The target is a bacterial MqsA family antitoxin from a type II toxin-antitoxin system.

Target sequence: MKCVICKNGETHHGHVTVTVEREQLIVIIKDVPAEVCSNCGEYYLSEPIAKTVLTQGEEAVKKGIEVEIRRFAA

Starting antibody Fv, with its heavy chain (HC) and light chain (LC) each numbered sequentially: VH: EVQLVESGGGLVQPDGSLRLSCAVSGYPKYSPFSMNWIRQAPGKGLEWVASVDWTGYTAYNPSVKGRITISRDDSKNTFYLQMNSLRAEDTAVYYCARRRLQLGENYINVWGQGTLVTVSS VL: DIQLTQSPSSLSASVGDRVTITCRASQSIIDSYRKSLNWYQQKPGKAPKLLIYAASNLQSGVPSRFSGSGSGTDFTLTISSLQPEDFATYYCQQYYSLRLTFGQGTKVEIK

Backbone model:
């Protein structure tokens, strides 16, 4: 699709690293499926993927981990 | 391109209330981001006020705690800053700013033009 | 909260001068995954514009005379040969904490 942020590129299926930020914690989730703009690098998650990322991020927050790196698991 | 347009600024009396709006064109529903309100008093530096991210998590500058609420309305592609109990020190240009949340590329990449809030003494 | 202190608060310089602005954080803003410092330029009546991200990376479209360096708590923005369009106020900004903070700004004026 055409990128809605830069309006100069098209998105392609790829994988990205997503961060979820909280007061005392950053969760880094690698290998998340996304549409990635080839021009500006902005990326877009599908609704199911976004919900899974949020669930994984909040799970890490509940564990009290200061920094967690994990790979996406559908 | 994404554009941010602030509105709702103006002259207000001390202890008054005001709601600022940030209208977003090209709102990317599931593009991870943080929307921020950043203010600048006349002749002064930049001060972060509040943020809400794509997950709905909010954060506030302690200096405005209890007086200011950030919110979002996805159906209108609009973010709001509700400001109560306004004081003279709240006089500033208020910017709406989109922060990109990519590891290694985390920065504000889009700013609005700003809206002026003046709290008369 | 993380305080950022810029030095100097203002300076006067001529076209062609090398300009150096420092930013000191009250604690380290770097870890294994992040160099959490950005630099912005602001001209009167305009919104800020990103120059440098992750301490040293030049944003697309920004002239190569701008550079950033630093680590831990101490960071530097350098303009190698000042141009007329570079007279502006410069801000550092950290995002190591969820509560963003900016330096107080450095105004660069024509001598």
């Amino acid at each position: 699709m055409k990128c809605v942020i830069c309006k100069n590129g098209e998105t392609h299926h790829g994988h990205v690293t997503v961060t979820v930020e909280r007061e005392q914690l950053i969760v880094i989730i690698k290998d998340v499926p996304a549409e990635v703009c080839s021009n500006c690098g902005e990326y877009y998650l599908s609704e199911p993927i976004a919900k899974t990322v949020l669930t994984q991020g909040e799970e890490a927050v509940k564990k009290g981990i200061e920094v967690e790196i994990r790979r996406f698991a559908a | 391109e994404v554009q941010l347009v602030e509105s709702g600024g103006g002259l207000v009396q001390p202890d008054g209330s005001l709601r600022l709006s940030c209208a977003v064109s090209g709102y990317p529903k599931y593009s991870p981001f943080s929307m921020n309100w950043i203010r600048q008093a006349p002749g002064k530096g930049l001060e972060w006020v509040a943020s809400v991210d794509w997950t709905g998590y909010t954060a506030y500058n302690p200096s405005v705690k209890g007086r200011i609420t950030i919110s979002r309305d996805d159906s209108k592609n609009t973010f709001y800053l509700q400001m109560n109990s306004l004081r003279a020190e709240d006089t500033a240009v208020y910017y709406c700013a989109r922060r990109r949340l990519q590891l290694g590329e985390n920065y504000i990449n889009v700013w609005g033009q700003g809206t002026l809030v003046t709290v008369s003494s | 909260d993380i305080q950022l202190t810029q030095s100097p608060s203002s300076l006067s310089a001529s076209v062609g001068d090398r300009v150096t602005i420092t930013c000191r954080a009250s604690q380290s803003i770097i870890d294994s995954y992040r160099k959490s410092l950005n630099w912005y330029q602001q001209k009167p009546g305009k919104a800020p514009k990103l120059l440098i991200y992750a301490a040293s990376n030049l944003q697309s479209g920004v002239p190569s005379r701008f550079s950033g360096s630093g680590s831990g708590t101490d960071f530097t923005l350098t303009i190698s040969s000042l141009q007329p369009e570079d007279f502006a106020t410069y801000y550092c900004q950290q995002y190591y904490s969820l509560r963003l903070t900016f330096g107080q700004g450095t105004k660069v004026e024509i001598k």

All structures and binding outcomes here are computed predictions, and none is measured in an experiment.

## Round 1: HC Y57R + HC R98L

Against the running best, for now the starting design, HC Y57R + HC R98L is predicted to give a far poorer binder. In the starting design, HC Y57 in CDR-H2 lies against target R22, and HC R98 in CDR-H3 forms a salt bridge with target E42. The variant has no reliable modelled placement. Putting arginine beside arginine and removing a charge pair are both plausible causes, but this round cannot separate them.

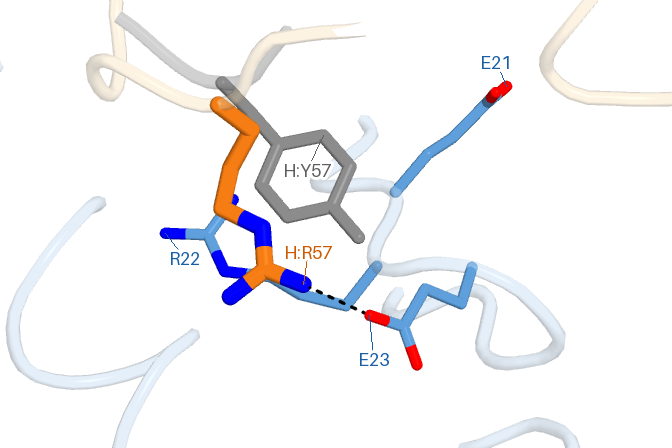
HC Y57R near target E21, R22 and E23, with the old side chain gray, the new one orange and target residues blue. Each close-up shows one of several predicted models, with close polar atoms joined by dashes; the text follows the consensus of the predictions, so the two can differ.

## Round 2: HC Y30R + HC Y57K + HC L101K

For HC Y30R + HC Y57K + HC L101K, predicted affinity declines sharply. HC Y30 in CDR-H1 normally rests against target L45, E47 and A50, with a backbone hydrogen bond to L45, while the backbone of HC L101 bonds to target T19. The modelled complex is too uncertain to show new contacts. Trading largely nonpolar side chains for charged ones may be costly, especially with HC K57 near the like charge of target R22.

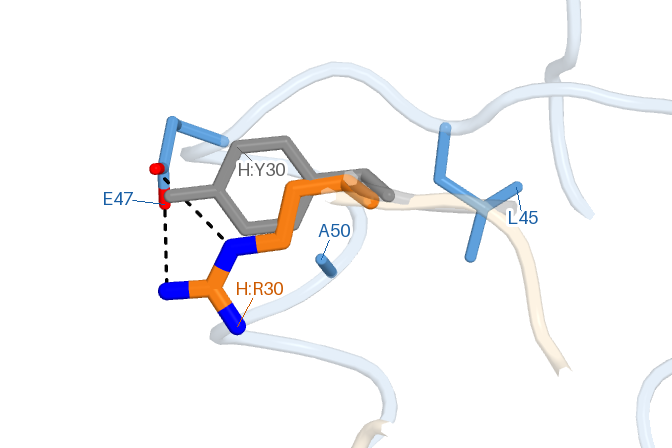
HC Y30R with target L45, E47 and A50.

## Round 3: HC S31V

The HC S31V variant's engagement with the target likely intensifies. Serine at this CDR-H1 position hydrogen-bonds to target E42 and touches target Y44. Valine gives up the bond and keeps the ring contact. Its branched, nonpolar side chain probably suits the tyrosine well enough to outweigh that loss, particularly as other binder residues already engage E42. The variant becomes the running best.

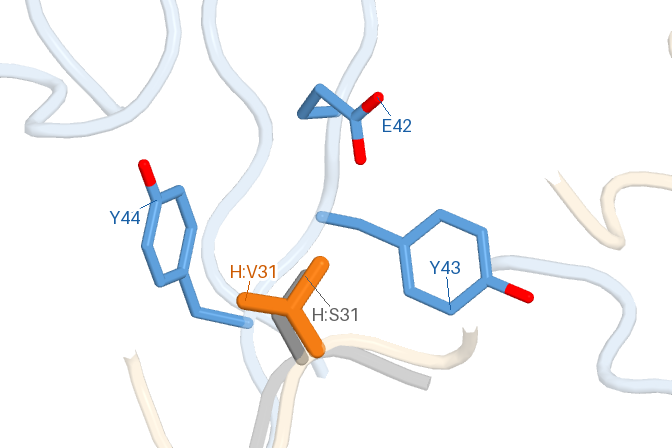
HC S31V with target E42, Y43 and Y44.

## Round 4: HC W54F + HC T55S

With HC W54F + HC T55S, the predicted verdict on binding is that it worsens. In CDR-H2, HC W54 covers target L45, A50 and V53, whereas phenylalanine meets target V20, V53 and L54. Serine keeps the hydrogen bond from HC T55 to target R22 but loses its contact with target L54. Both side chains shrink, which may leave this hydrophobic surface less well filled. The pair is dropped.

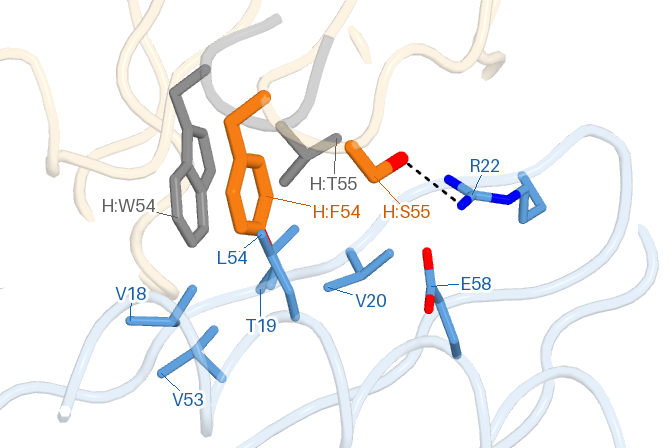
HC W54F + HC T55S with target residues including V20, R22, V53 and L54.

## Round 5: HC T55S

On its own, HC T55S seems to diminish predicted affinity. The bond to target R22 again survives, and the contact with target L54 again disappears, although HC W54 now reaches that leucine. HC Y30 also loses its packing against target L45. Threonine's methyl group appears useful in these surroundings, so it stays.

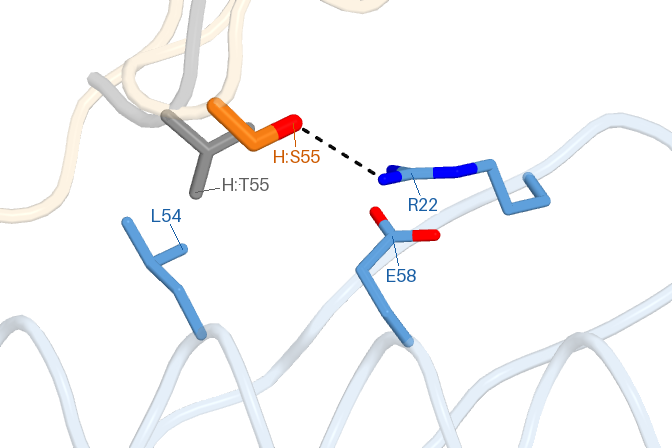
HC T55S with target R22, L54 and E58.

## Round 6: LC R34T

LC R34T makes predicted binding weaker. The arginine in CDR-L1 lies against target I26, a reminder that a long charged side chain also offers a nonpolar stem. Threonine is probably too short to reach, and it makes no lasting target contact. The running best keeps arginine.

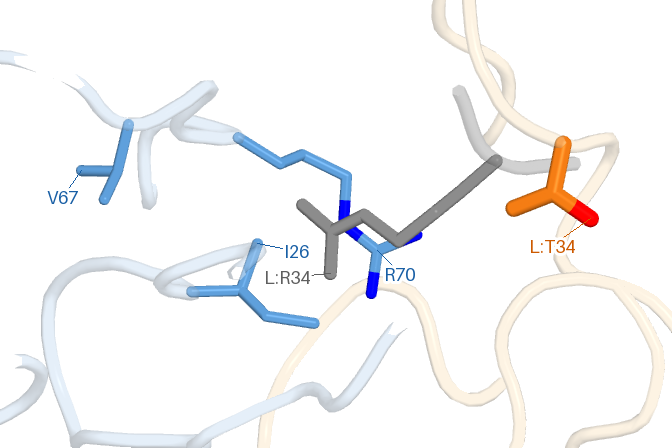
LC R34T with target I26, V67 and R70.

## Round 7: HC F33G + HC L101H

Against the running best, HC F33G + HC L101H is predicted to yield a better binder. HC position 33 has no persistent target contact with either residue. At HC position 101, the backbone bond to target T19 gives way to glancing contacts with target T19, E21 and Y43.

These local changes do not explain the gain. Elsewhere, HC E1 gains a backbone bond with target C6 and HC N109 bonds to target E42, so the loops may have resettled. Neither mutation can take the credit alone, and both are carried forward.

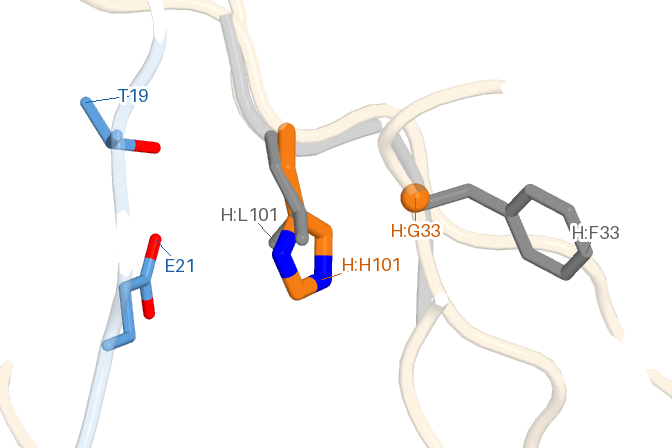
HC L101H + HC F33G with target T19 and E21.

## Round 8: HC P28V + HC R100Y + LC S97P

For HC P28V + HC R100Y + LC S97P, computed affinity falls steeply. Valine preserves the contacts of HC P28 with target V4 and Y44. LC position 97 goes from no stable contact to brushing target E21 and E23. The clearest loss is in CDR-H3, where tyrosine still touches target E42 but lacks both the salt bridge of HC R100 and its hydrogen bond to the target C40 backbone. That makes HC R100Y the leading suspect, though it is not tested alone.

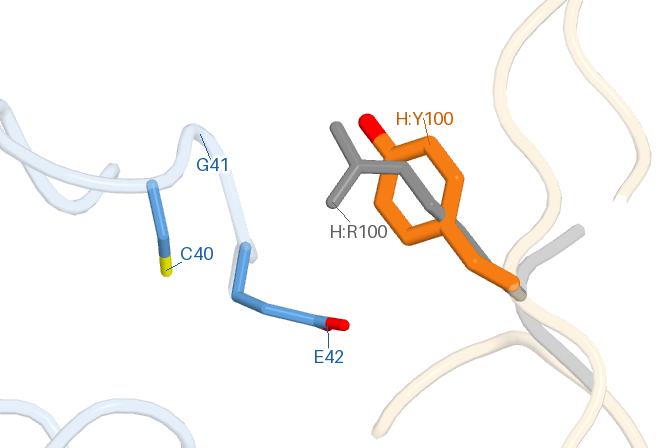
HC R100Y with target C40, G41 and E42.

## Round 9: HC R98S

With HC R98S, engagement with the target likely fades a great deal. Short, neutral serine cannot replace the salt bridge to target E42 and loses touch with the target. The backbone bonds from HC E1, V2 and R100 to target C6, I5 and C40, respectively, also vanish. This single mutation suggests that HC R98 supplies a charge pair and helps hold neighboring contacts in place.

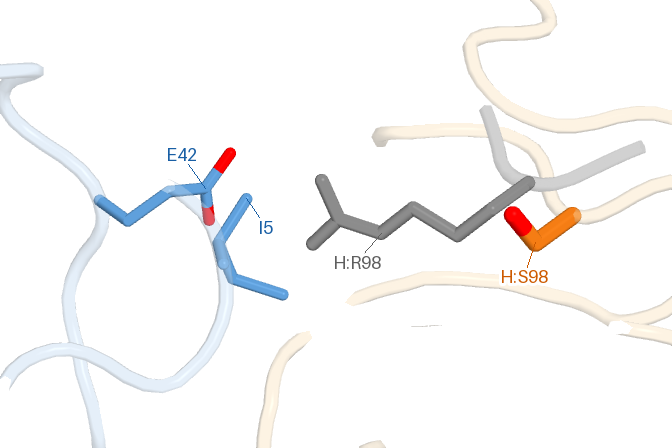
HC R98S with target I5 and E42.

## Round 10: HC P32V + HC T55S + LC K35Y

For HC P32V + HC T55S + LC K35Y, the predicted verdict is improved binding. Valine retains the contacts of HC P32 with target Y43 and L45 and adds a backbone hydrogen bond with Y43. Proline has no backbone NH to donate, so replacing it may permit this pairing with the target strand. LC position 35 makes no sustained target contact before or after.

HC S55 bonds to target R22 and this time keeps the contact with target L54. Its earlier cost may depend on its surroundings, or may be outweighed here. The individual contributions are unresolved, and all three mutations enter the running best.

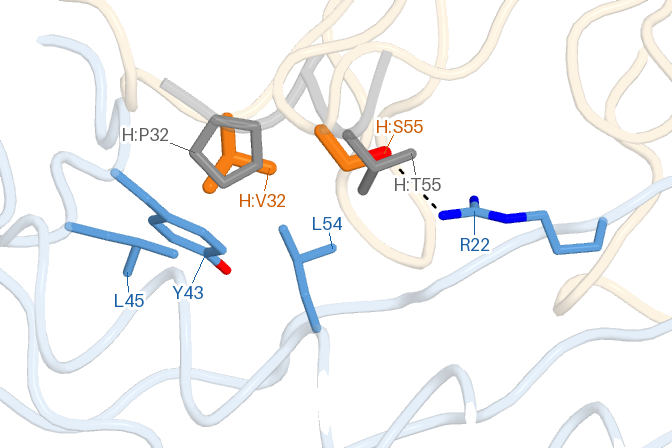
HC P32V + HC T55S with target R22, Y43, L45 and L54.

## Round 11: HC Y57F + HC R98S + HC R100E

HC Y57F + HC R98S + HC R100E seems to diminish predicted affinity severely. No dependable complex emerges, so only the old contacts guide interpretation. Phenylalanine lacks the hydroxyl with which HC Y57 by now bonds to target E23. Both arginines that pair with target E42 are gone, and one is replaced by a potentially repelling acid. HC R98S is already costly alone, so this says little about the other mutations.

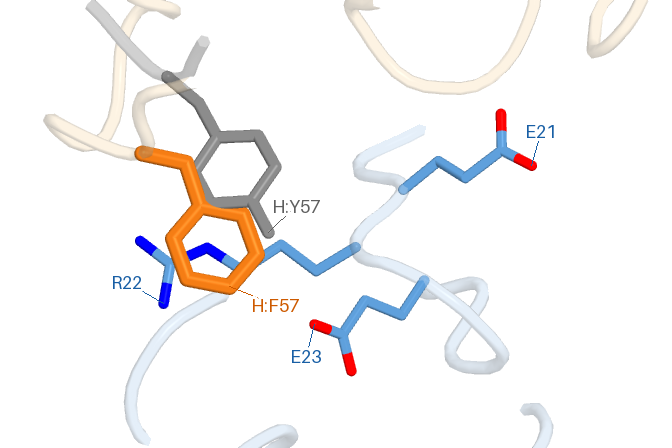
HC Y57F with target E21, R22 and E23.

## Round 12: HC W54F

HC W54F makes modelled binding much weaker. In the running best, tryptophan spans target V18, L45, A50, V53 and L54. Phenylalanine lets go of V18 and L45, and the HC N-terminus loses its backbone bonds with target I5 and C6. As in round 4, the smaller ring misses target L45, suggesting that this patch needs the breadth of tryptophan.

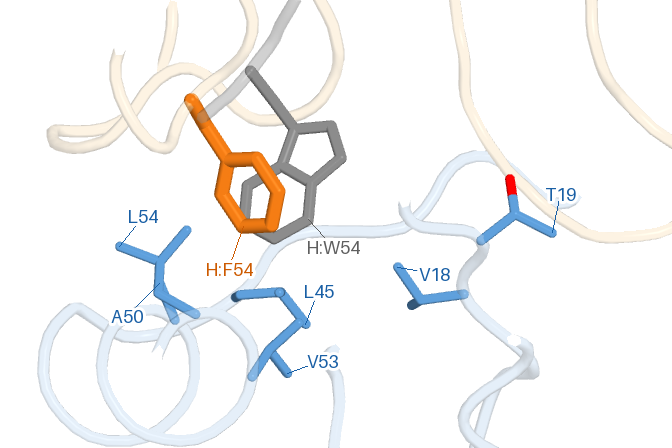
HC W54F with target residues including V18, L45, A50, V53 and L54.

## Round 13: HC P28R + HC R100V + LC S97G

Against the running best, HC P28R + HC R100V + LC S97G is predicted to leave a much poorer binder. HC R28 keeps proline's contact with target V4 but loses target Y44. HC V100 forfeits arginine's hold on target C40 and E42. LC S97 has come to touch target E23 and bond to its backbone, whereas glycine only grazes target E21 and E23. Each site gives something up, so the blame cannot be assigned to one.

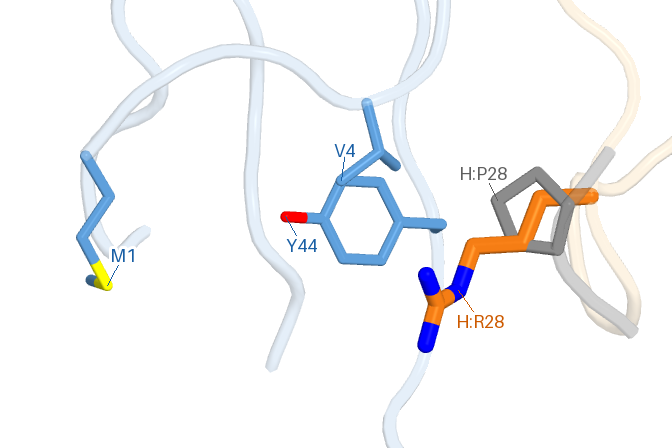
HC P28R with target M1, V4 and Y44.

## Round 14: HC G26S

For HC G26S, predicted affinity holds roughly steady. Glycine and serine both only skim target V4. This CDR-H1 position appears peripheral enough to accept a small side chain without benefiting from it. The running best keeps glycine.

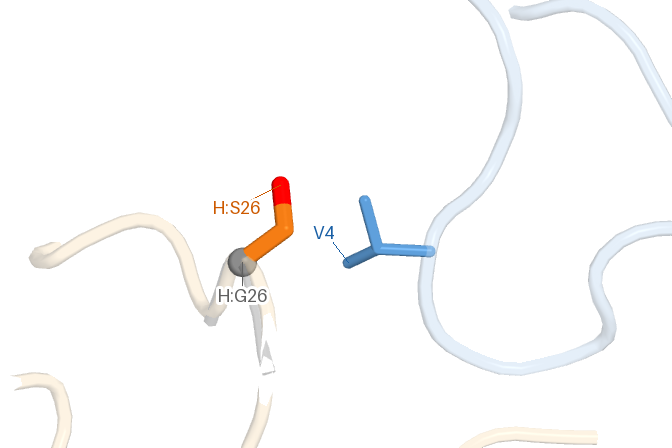
HC G26S with target V4.

## Round 15: HC V31G

The HC V31G variant's engagement with the target likely fades. Valine now nestles against target I5 and Y44, while glycine has no side chain to offer either. HC P28 also slips off target V4. Valine's advantage over both serine and glycine points to a need for nonpolar bulk here, and it is retained.

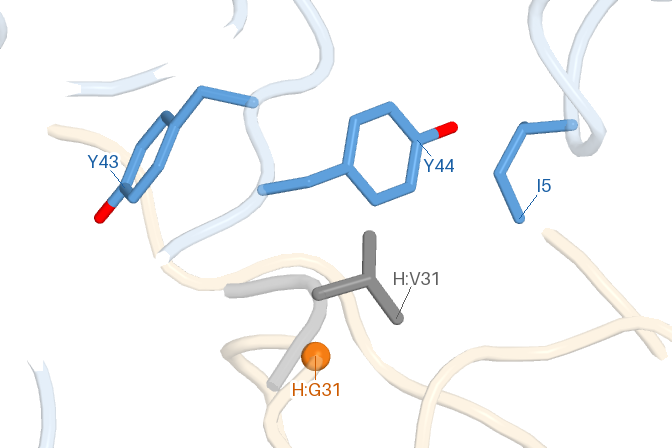
HC V31G with target I5, Y43 and Y44.

## Round 16: HC Y30D + HC R98F + LC R99M

For HC Y30D + HC R98F + LC R99M, the predicted verdict is greatly worsened binding. The variant cannot be placed on the target with any certainty. It removes the tyrosine ring lying against target L45, E47 and A50, introduces an acid near E47, and eliminates the salt bridges from HC R98 to target E42 and from LC R99 to target E23. Any of these could contribute.

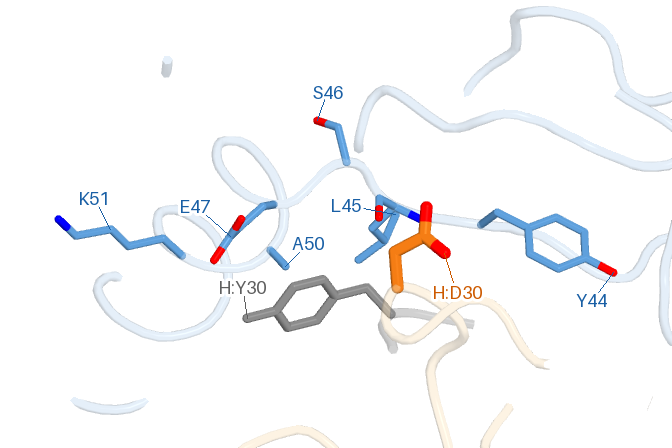
HC Y30D with target residues including L45, E47, A50 and K51.

## The overall best

The round 10 design is the overall best. It carries HC S31V + HC P32V + HC F33G + HC T55S + HC L101H + LC K35Y, has a confidently modelled interface, and is predicted to bind far better than the starting design.

Final sequence: VH: EVQLVESGGGLVQPDGSLRLSCAVSGYPKYVVGSMNWIRQAPGKGLEWVASVDWSGYTAYNPSVKGRITISRDDSKNTFYLQMNSLRAEDTAVYYCARRRHQLGENYINVWGQGTLVTVSS VL: DIQLTQSPSSLSASVGDRVTITCRASQSIIDSYRYSLNWYQQKPGKAPKLLIYAASNLQSGVPSRFSGSGSGTDFTLTISSLQPEDFATYYCQQYYSLRLTFGQGTKVEIK

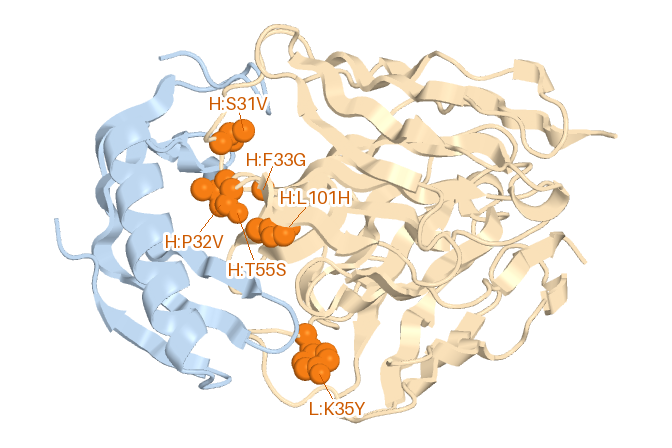
The whole final complex, with the target pale blue, the binder pale orange and side chains that differ from the start shown as orange spheres.

## What this target wants

The predictions favor positive charge at target E42, supplied by HC R98 and HC R100. The evidence is strongest for HC R98, since HC R100 is only changed in combinations. They also favor a broad aromatic side chain, HC W54, across the hydrophobic patch around target L45 and V53, and a compact nonpolar one, HC V31, against target I5 and Y44. A long side chain at LC position 34 reaches target I26, and in the final model this arginine also pairs with target E66.

With less direct support, the predictions favor keeping the backbone bonds of HC Y30 and HC V32 with target L45 and Y43, and those of the HC N-terminus with target I5 and C6. The same holds around target R22 and E23, where HC D53 and LC R99 provide the respective opposite charges and HC Y57 adds a ring and a hydroxyl.

The changes to avoid, by these predictions, are removing the arginines that face target E42, shrinking HC W54, HC V31 or LC R34, and probably placing like charges opposite target R22, E42 or E47. A mutation's value also needs judging in context, since HC T55S is unfavorable alone yet belongs to the best predicted combination.